# Mutating a helical minibinder against a bacterial mRNA interferase

The binder covers a surface of mRNA interferase made of a proline-rich run of loop and strand and the face of a neighbouring helix. Nonpolar side chains line much of this patch, with charged ones around its edges.

Target sequence: MVRGDIYDARLSPVEGSEQAGTRPVVIVSRDAINHNSPVIVVIPLTDAANVRRVYPNNVPIPSGEGGLTLDSVALAGQVRAIAVTRLVRRRGALPPATMSAIDRALRITLDL

Starting binder, 63 residues: MSSEEEKEFIKMILEKAKKYYDEGKYENAIFLLKFVIADGNPDTKELRKEARKILAEVEAEMS

In silico complex, binder last:
Amino acid sequence: MVRGDIYDARLSPVEGSEQAGTRPVVIVSRDAINHNSPVIVVIPLTDAANVRRVYPNNVPIPSGEGGLTLDSVALAGQVRAIAVTRLVRRRGALPPATMSAIDRALRITLDL
Amino acid sequence: MSSEEEKEFIKMILEKAKKYYDEGKYENAIFLLKFVIADGNPDTKELRKEARKILAEVEAEMS
């Protein structure tokens, strides 16, 4: 499991606008964390059809990238730490151009 | 976020859409072009105008 991987993950419990259920996520923690920690950092994805308004920290991920079967949007504003045990299965890896967009969205989200 | 940072982000998405168009992956290009067009920042007006032109070209190529 490395940075840029897409996994299905169990994201429960839900509060507010947080994503719930088994959802695709992208791994955004550095690989030193990914390989050595029981807790990792992810960004949840949602079906692009669920996005009513687009913000600069939303990243479009076309169907086919990372093994996704639907056009999706990564919600960098919902970046969260999860236990590695919440990962269900790997779908694939995002291409470098999409990860560059993820990086920029995180900087926007965190005012870095 | 500065207006320059948002322009760079939108430009990155537009360039990716052009790459998908060049590869013949028209549905992926359309998704990204529509994302660019939906940007609300006045400073991305020229990028949005370019995206609309390319979207029309992609739609004309689809059978």

All structures and binding effects here are inferred by computation, not observed in experiments.

The binder's first helix lays F9 and M12 against the target helix around A101, while its K16 and Y20 reach target E65. From the second helix, N28, F31, L32 and F35 cover the area around target P60 and P62. Every mutation is in the binder, and each mutant is built from and compared with the incumbent, the best design so far.

## E5Q

The E5Q mutant is expected to be a weaker binder than the starting design. Binder E5 only grazes target R104, yet with glutamine there the complex cannot be modelled with confidence. The amide keeps the shape and drops the charge, so a loose attraction to the arginine may matter.

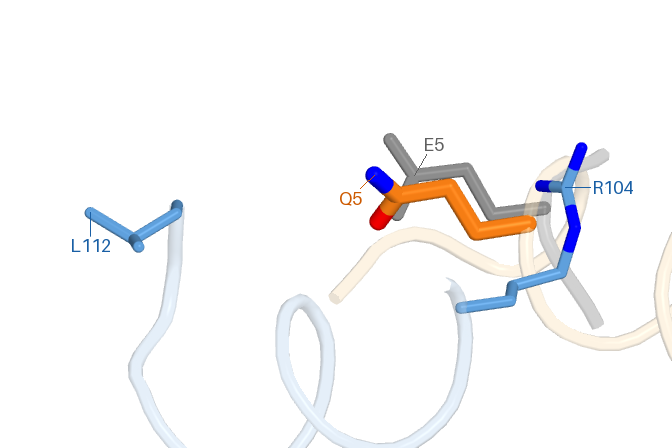
E5Q near target R104 and L112, overlaid on the earlier pose, with the old side chain gray, the new one orange and target residues blue. Dashes in these pictures mark polar contacts in a single prediction; the text goes by what most predictions agree on, which may be fewer bonds.

## E5R, F9L, K16E and L32N

This combination is expected to bind much more weakly, and it has no reliable pose. K16E turns a salt-bridge partner of target E65 into a like charge, and E5R does something similar near target R104. F9L and L32N reduce nonpolar contact with the target helix and prolines. Any of these could contribute.

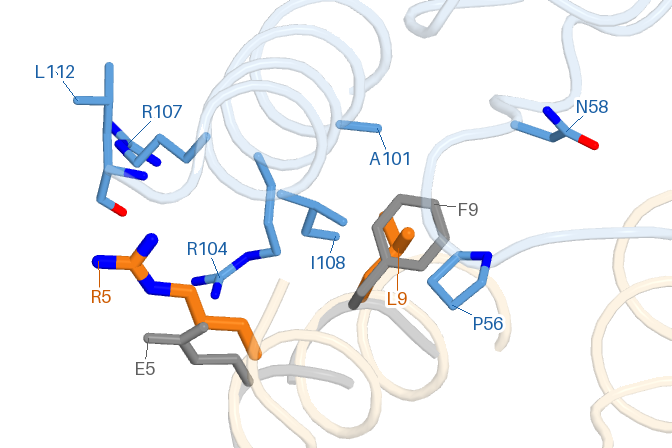
F9L and E5R overlaid on the earlier pose, near target P56, A101, R104 and I108.

## F9L, M12K, L32V and F35L

A much weaker binder is expected here too. Three nonpolar interface residues shrink, and lysine replaces the methionine that rests on target S100 and A101. No dependable pose emerges, so lost packing and added charge cannot be told apart as causes.

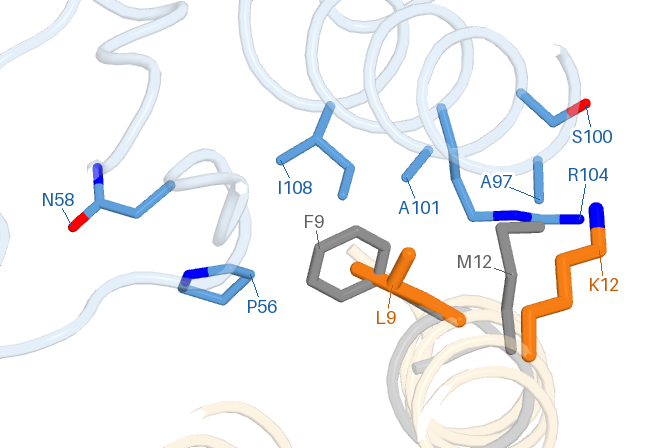
F9L and M12K overlaid on the earlier pose, near target S100, A101 and R104.

## E8V, F9M, G40T and I54V

This mutant is expected to be a much stronger binder and becomes the incumbent. Binder V8 packs against target R104, which E8 hardly reached, plausibly using the nonpolar stem of the arginine. Where F9 met target V59, A101 and R104, the more flexible M9 reaches A105.

Binder E5 gains a salt bridge to R104 and contact with target I108, while binder M1 loses I108. Binder positions 40 and 54 have no lasting target contact before or after. A better fit along the target helix is a reasonable inference, but no single mutation can take the credit.

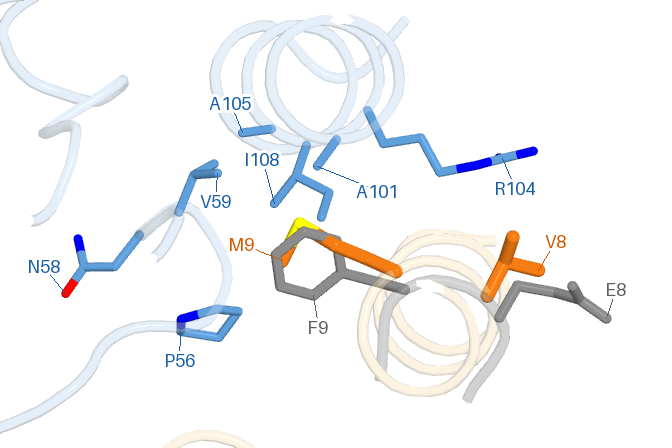
F9M and E8V with target V59, A101, R104, A105 and I108.

## E6N

With E6N, the design is expected to be a weaker binder. Both the old and new side chains rest on target P56, so the contacts do not explain the loss. Asparagine is shorter, uncharged and less suited to a helix, any of which might matter.

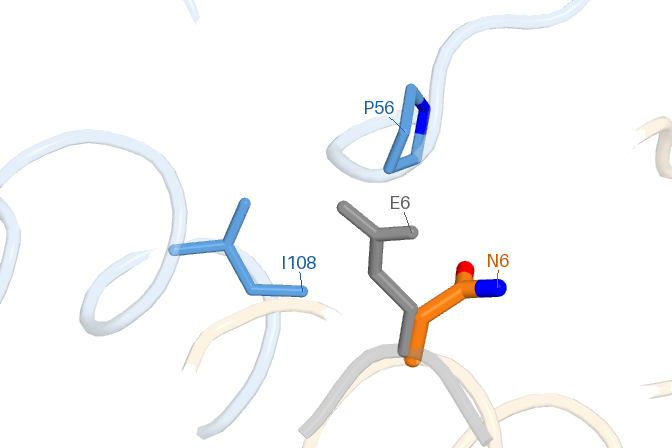
E6N beside target P56 and I108.

## M9F and N28S

The pair is expected to make a much weaker binder. The pose shifts, and the restored F9 meets target P60, T98 and A101 rather than A105. Binder S28 hydrogen-bonds to target D71, whereas N28 lay against P62.

Binder E5 loses target R104 and I108, binder E6 leaves P56 to pair with R104, and binder I13 picks up P62. These new contacts apparently fail to compensate for the arrangement they replace.

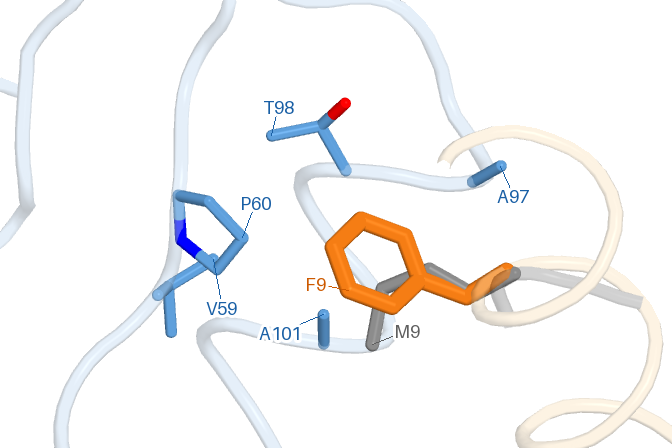
M9F near target P60, T98 and A101, with the old binder overlaid on the new pose.

## M1F and F35V

Together, M1F and F35V are expected to give a much weaker binder. Binder M1 has no persistent contact in the incumbent, while F35 covers target V54, N58 and P60. The mutant has no trustworthy pose, leaving it unclear whether either change is harmful alone.

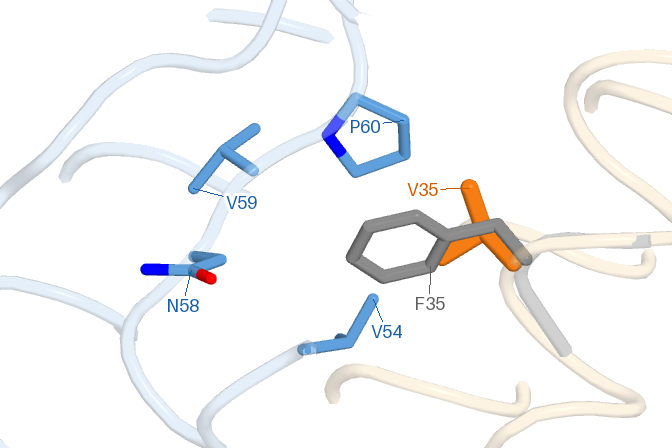
F35V overlaid on the earlier pose, near target V54, N58 and P60.

## N28S

On its own, N28S is expected to yield a weaker binder. Serine still touches target P62, though its smaller side chain may cover the ring less well. The predicted loss is milder than when M9F accompanies it, which suggests that methionine suits position 9 better in this background.

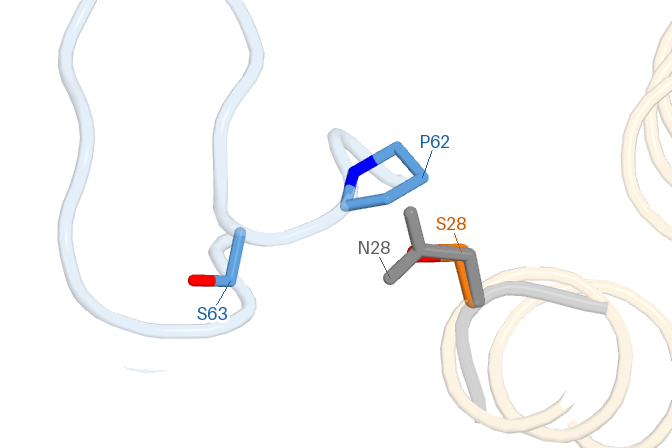
N28S beside target P62 and S63.

## E27K

The E27K mutant is expected to be a stronger binder and takes over as incumbent. Neither residue holds a contact with the target, although binder M12 gains one with target A101. The charge reversal could act at long range, since target E65 and D71 border the site, but direct contacts do not account for the gain.

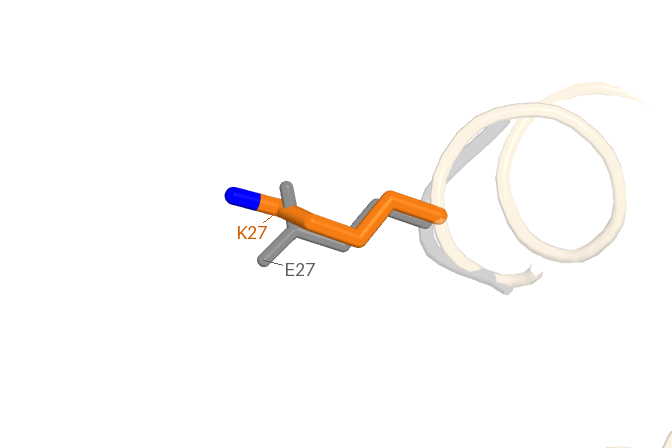
E27K, with no target residue close enough to be drawn.

## V8W, N28L, L32I and F35W

These four are expected to produce a much weaker binder. Bulky tryptophans replace the residues lying on target R104 and on V54, N58 and P60, and both other changes alter side chains touching P62. The pose becomes uncertain. Crowding is one possibility, and extra hydrophobic surface alone does not seem sufficient.

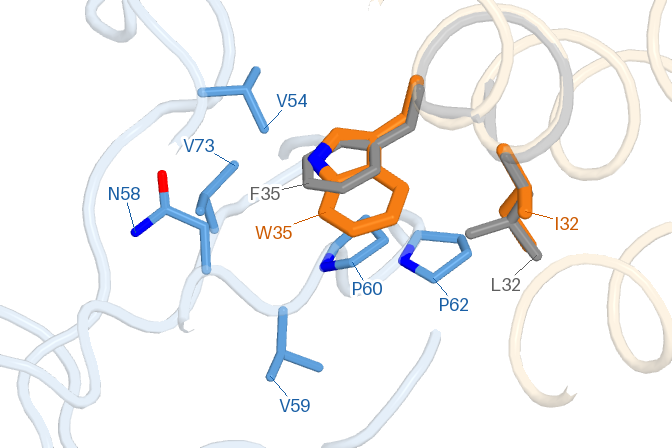
F35W and L32I overlaid on the earlier pose, near target V54, N58, P60 and P62.

## E5A, M9Q, K16R and F35Y

This set is expected to bind far more weakly and cannot be placed reliably on the target. E5A removes the salt bridge to target R104, and M9Q puts a polar amide where methionine meets A101, R104 and A105. K16R keeps the charge facing target E65 but changes its geometry, while F35Y adds a hydroxyl near P60. Their separate effects are unresolved.

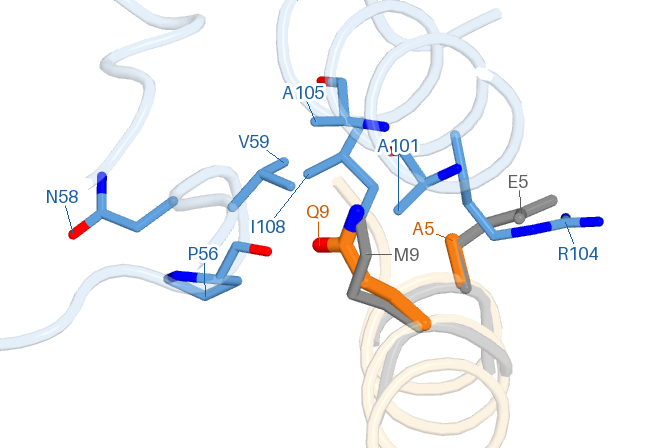
M9Q and E5A overlaid on the earlier pose, near target A101, R104, A105 and I108.

## E5D, E6R, Y20R and L32Q

The expectation is again a much weaker binder, with no well-defined pose. E5D shortens the reach to target R104, and E6R reverses a charge beside P56. Y20R removes the phenol that hydrogen-bonds to target E65. L32Q makes the contact with P60 and P62 polar, probably a poor match for proline rings.

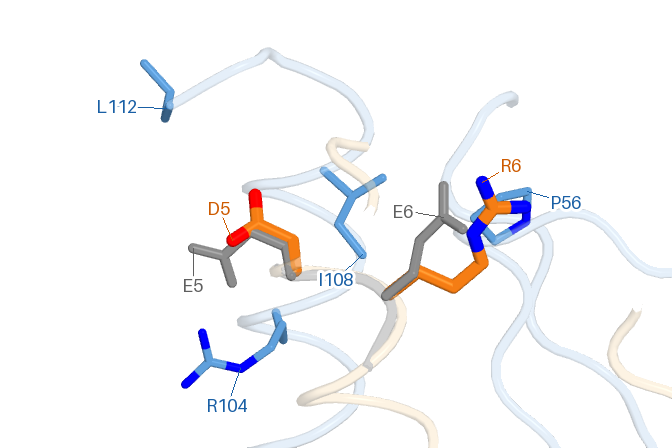
E5D and E6R overlaid on the earlier pose, near target P56, R104 and I108.

## F31Y and F35M

This double mutant is expected to be a much weaker binder. In the incumbent, F31 nestles among target A48, P60, I61, P62 and D71, where an added hydroxyl may not fit. F35M simultaneously replaces the ring beside target V54. Without a credible pose, neither can be singled out.

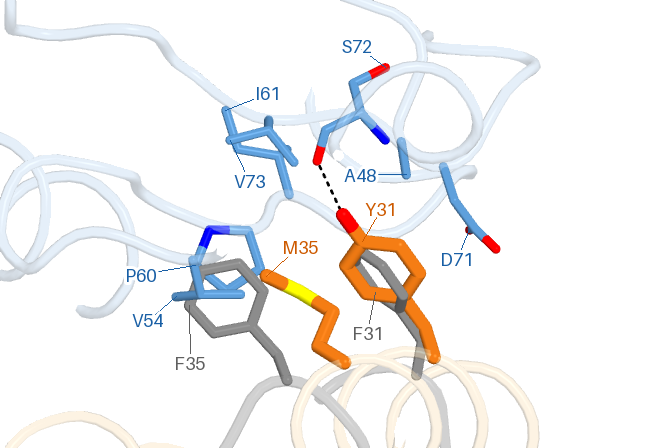
F31Y and F35M with target A48, V54, P60, I61 and D71.

## V8R, K16Q, F31L and L32Y

These mutations are expected to leave a much weaker binder, whose placement is uncertain. V8R sets a positive charge against target R104, and K16Q gives up the salt bridge to E65. F31L and L32Y move the aromatic ring along by one position, which may spoil the fit over target P60 and P62.

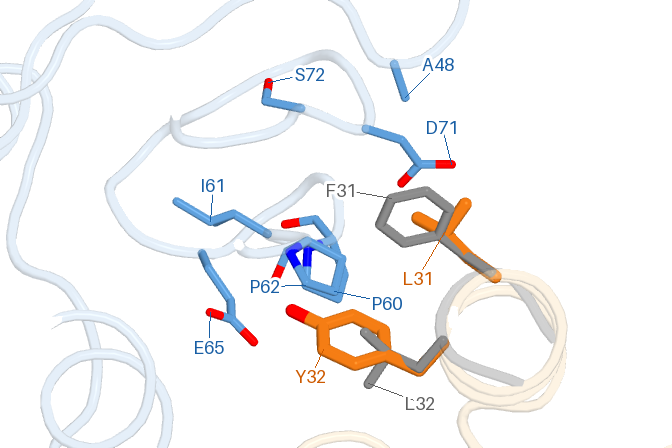
F31L and L32Y overlaid on the earlier pose, near target A48, P60, P62 and D71.

## K11R and F35V

The mutant is expected to be a stronger binder, and both changes enter the incumbent. Position 11 has no regular target contact with either side chain. Binder V35 keeps target V54 and P60 but lets go of N58.

The first helix also changes partners: binder M1 gains target P56 and N57, and binder E5 gains P56. The E5 salt bridge to target R104 disappears, as do the contacts of binder E6 with P56 and binder M9 with A105. The smaller valine may let the binder settle differently, although it fared poorly alongside M1F and its effect is not separated from K11R.

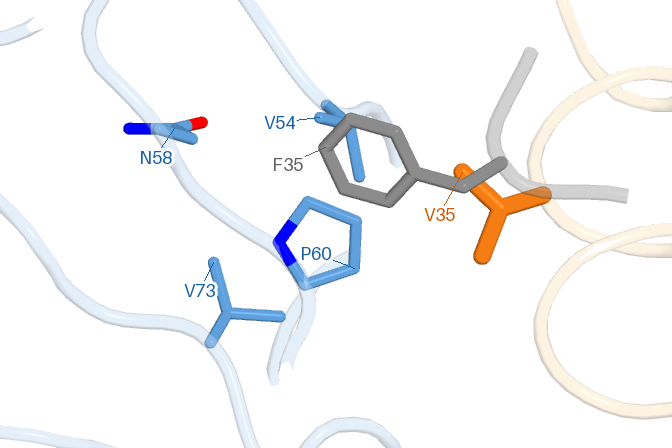
F35V beside target V54, N58, P60 and V73.

## M1F and K7I

A stronger binder is expected from this pair, which becomes the incumbent. Binder M1 now lies on target P56, N57 and I108, and F1 keeps these while adding Y55. A flat ring plausibly suits this proline and tyrosine surface. Position 7 stays clear of the target, though K7I could contribute indirectly.

The earlier mutant with M1F and F35V lacked E27K, K11R and K7I. The contrast suggests that residues outside the interface influence how those inside it perform.

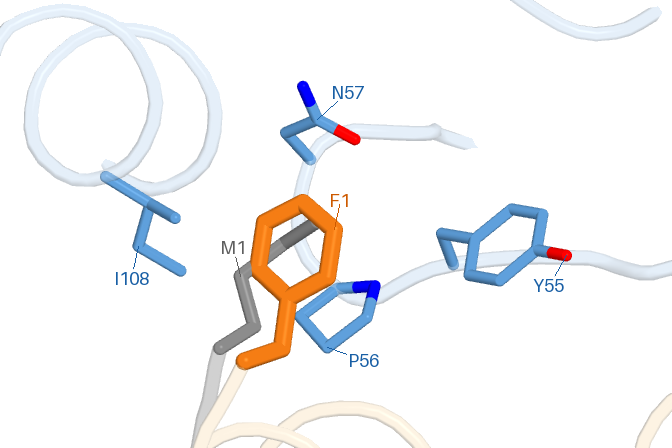
M1F with target Y55, P56, N57 and I108.

## F31D

F31D alone is expected to give a much weaker binder. Phenylalanine covers target A48, P60, P62 and D71, while aspartate offers no convincing pose. It probably both strips away that packing and brings a negative charge close to D71.

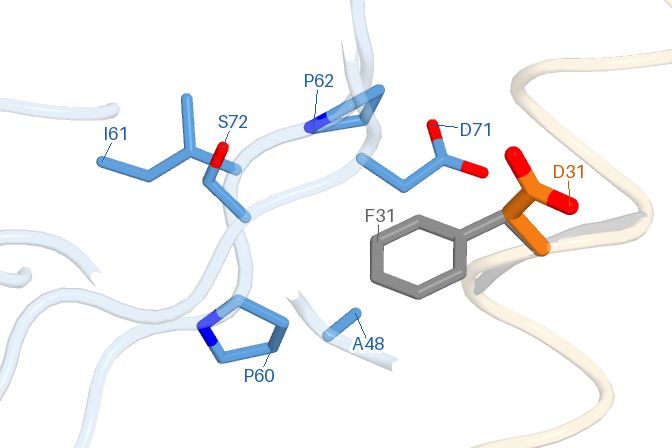
F31D overlaid on the earlier pose, near target A48, P60, P62 and D71.

## The final design

The best design carries M1F, K7I, E8V, F9M, K11R, E27K, F35V, G40T and I54V. It is expected to be a much stronger binder than the start, and its interface is modelled with confidence.

Final sequence: FSSEEEIVMIRMILEKAKKYYDEGKYKNAIFLLKVVIADTNPDTKELRKEARKVLAEVEAEMS

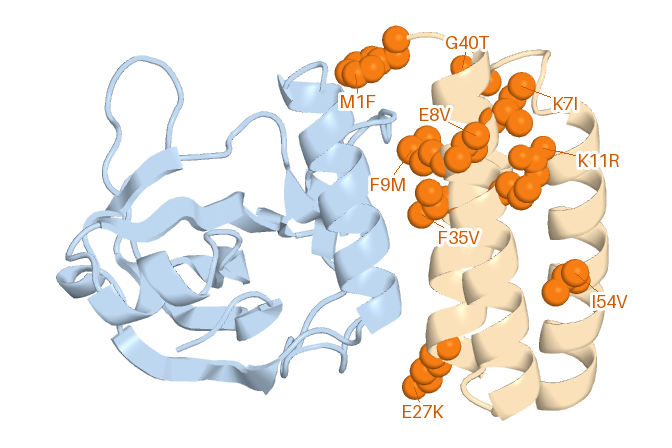
The final complex, with the target pale blue, the binder pale orange and side chains that differ from the start as orange spheres.

## What this target wants from a binder

The predictions favor nonpolar cover for target P60 and P62, supplied by binder I13, F31, L32 and V35, with N28 at the edge. The case for F31 is clearest, since aspartate alone there is strongly disfavored. Every mutant altering L32 also fares badly, though always with other changes.

Along the first helix, they favor an aromatic residue at position 1 against target Y55 and P56, and modest nonpolar side chains at 8, 9 and 12. In the final model, binder V8 and M12 lie on target R104, while M9 has moved to target V54, Y55 and P56. The choices at positions 1, 9 and 35 appear to depend on the rest of the sequence.

At the rim, the predictions favor keeping binder K16 and Y20 opposite target E65, and glutamates at 5 and 6. Binder E5 ends with a backbone hydrogen bond to target R104, and binder E6 with a salt bridge to R53. Replacing either glutamate with an amide, or shrinking N28 to serine, is disfavored even alone. Evidence from combined mutations also argues against polar groups over the prolines, like charges facing R104 or E65, and several changes of side-chain size at once in the packed core.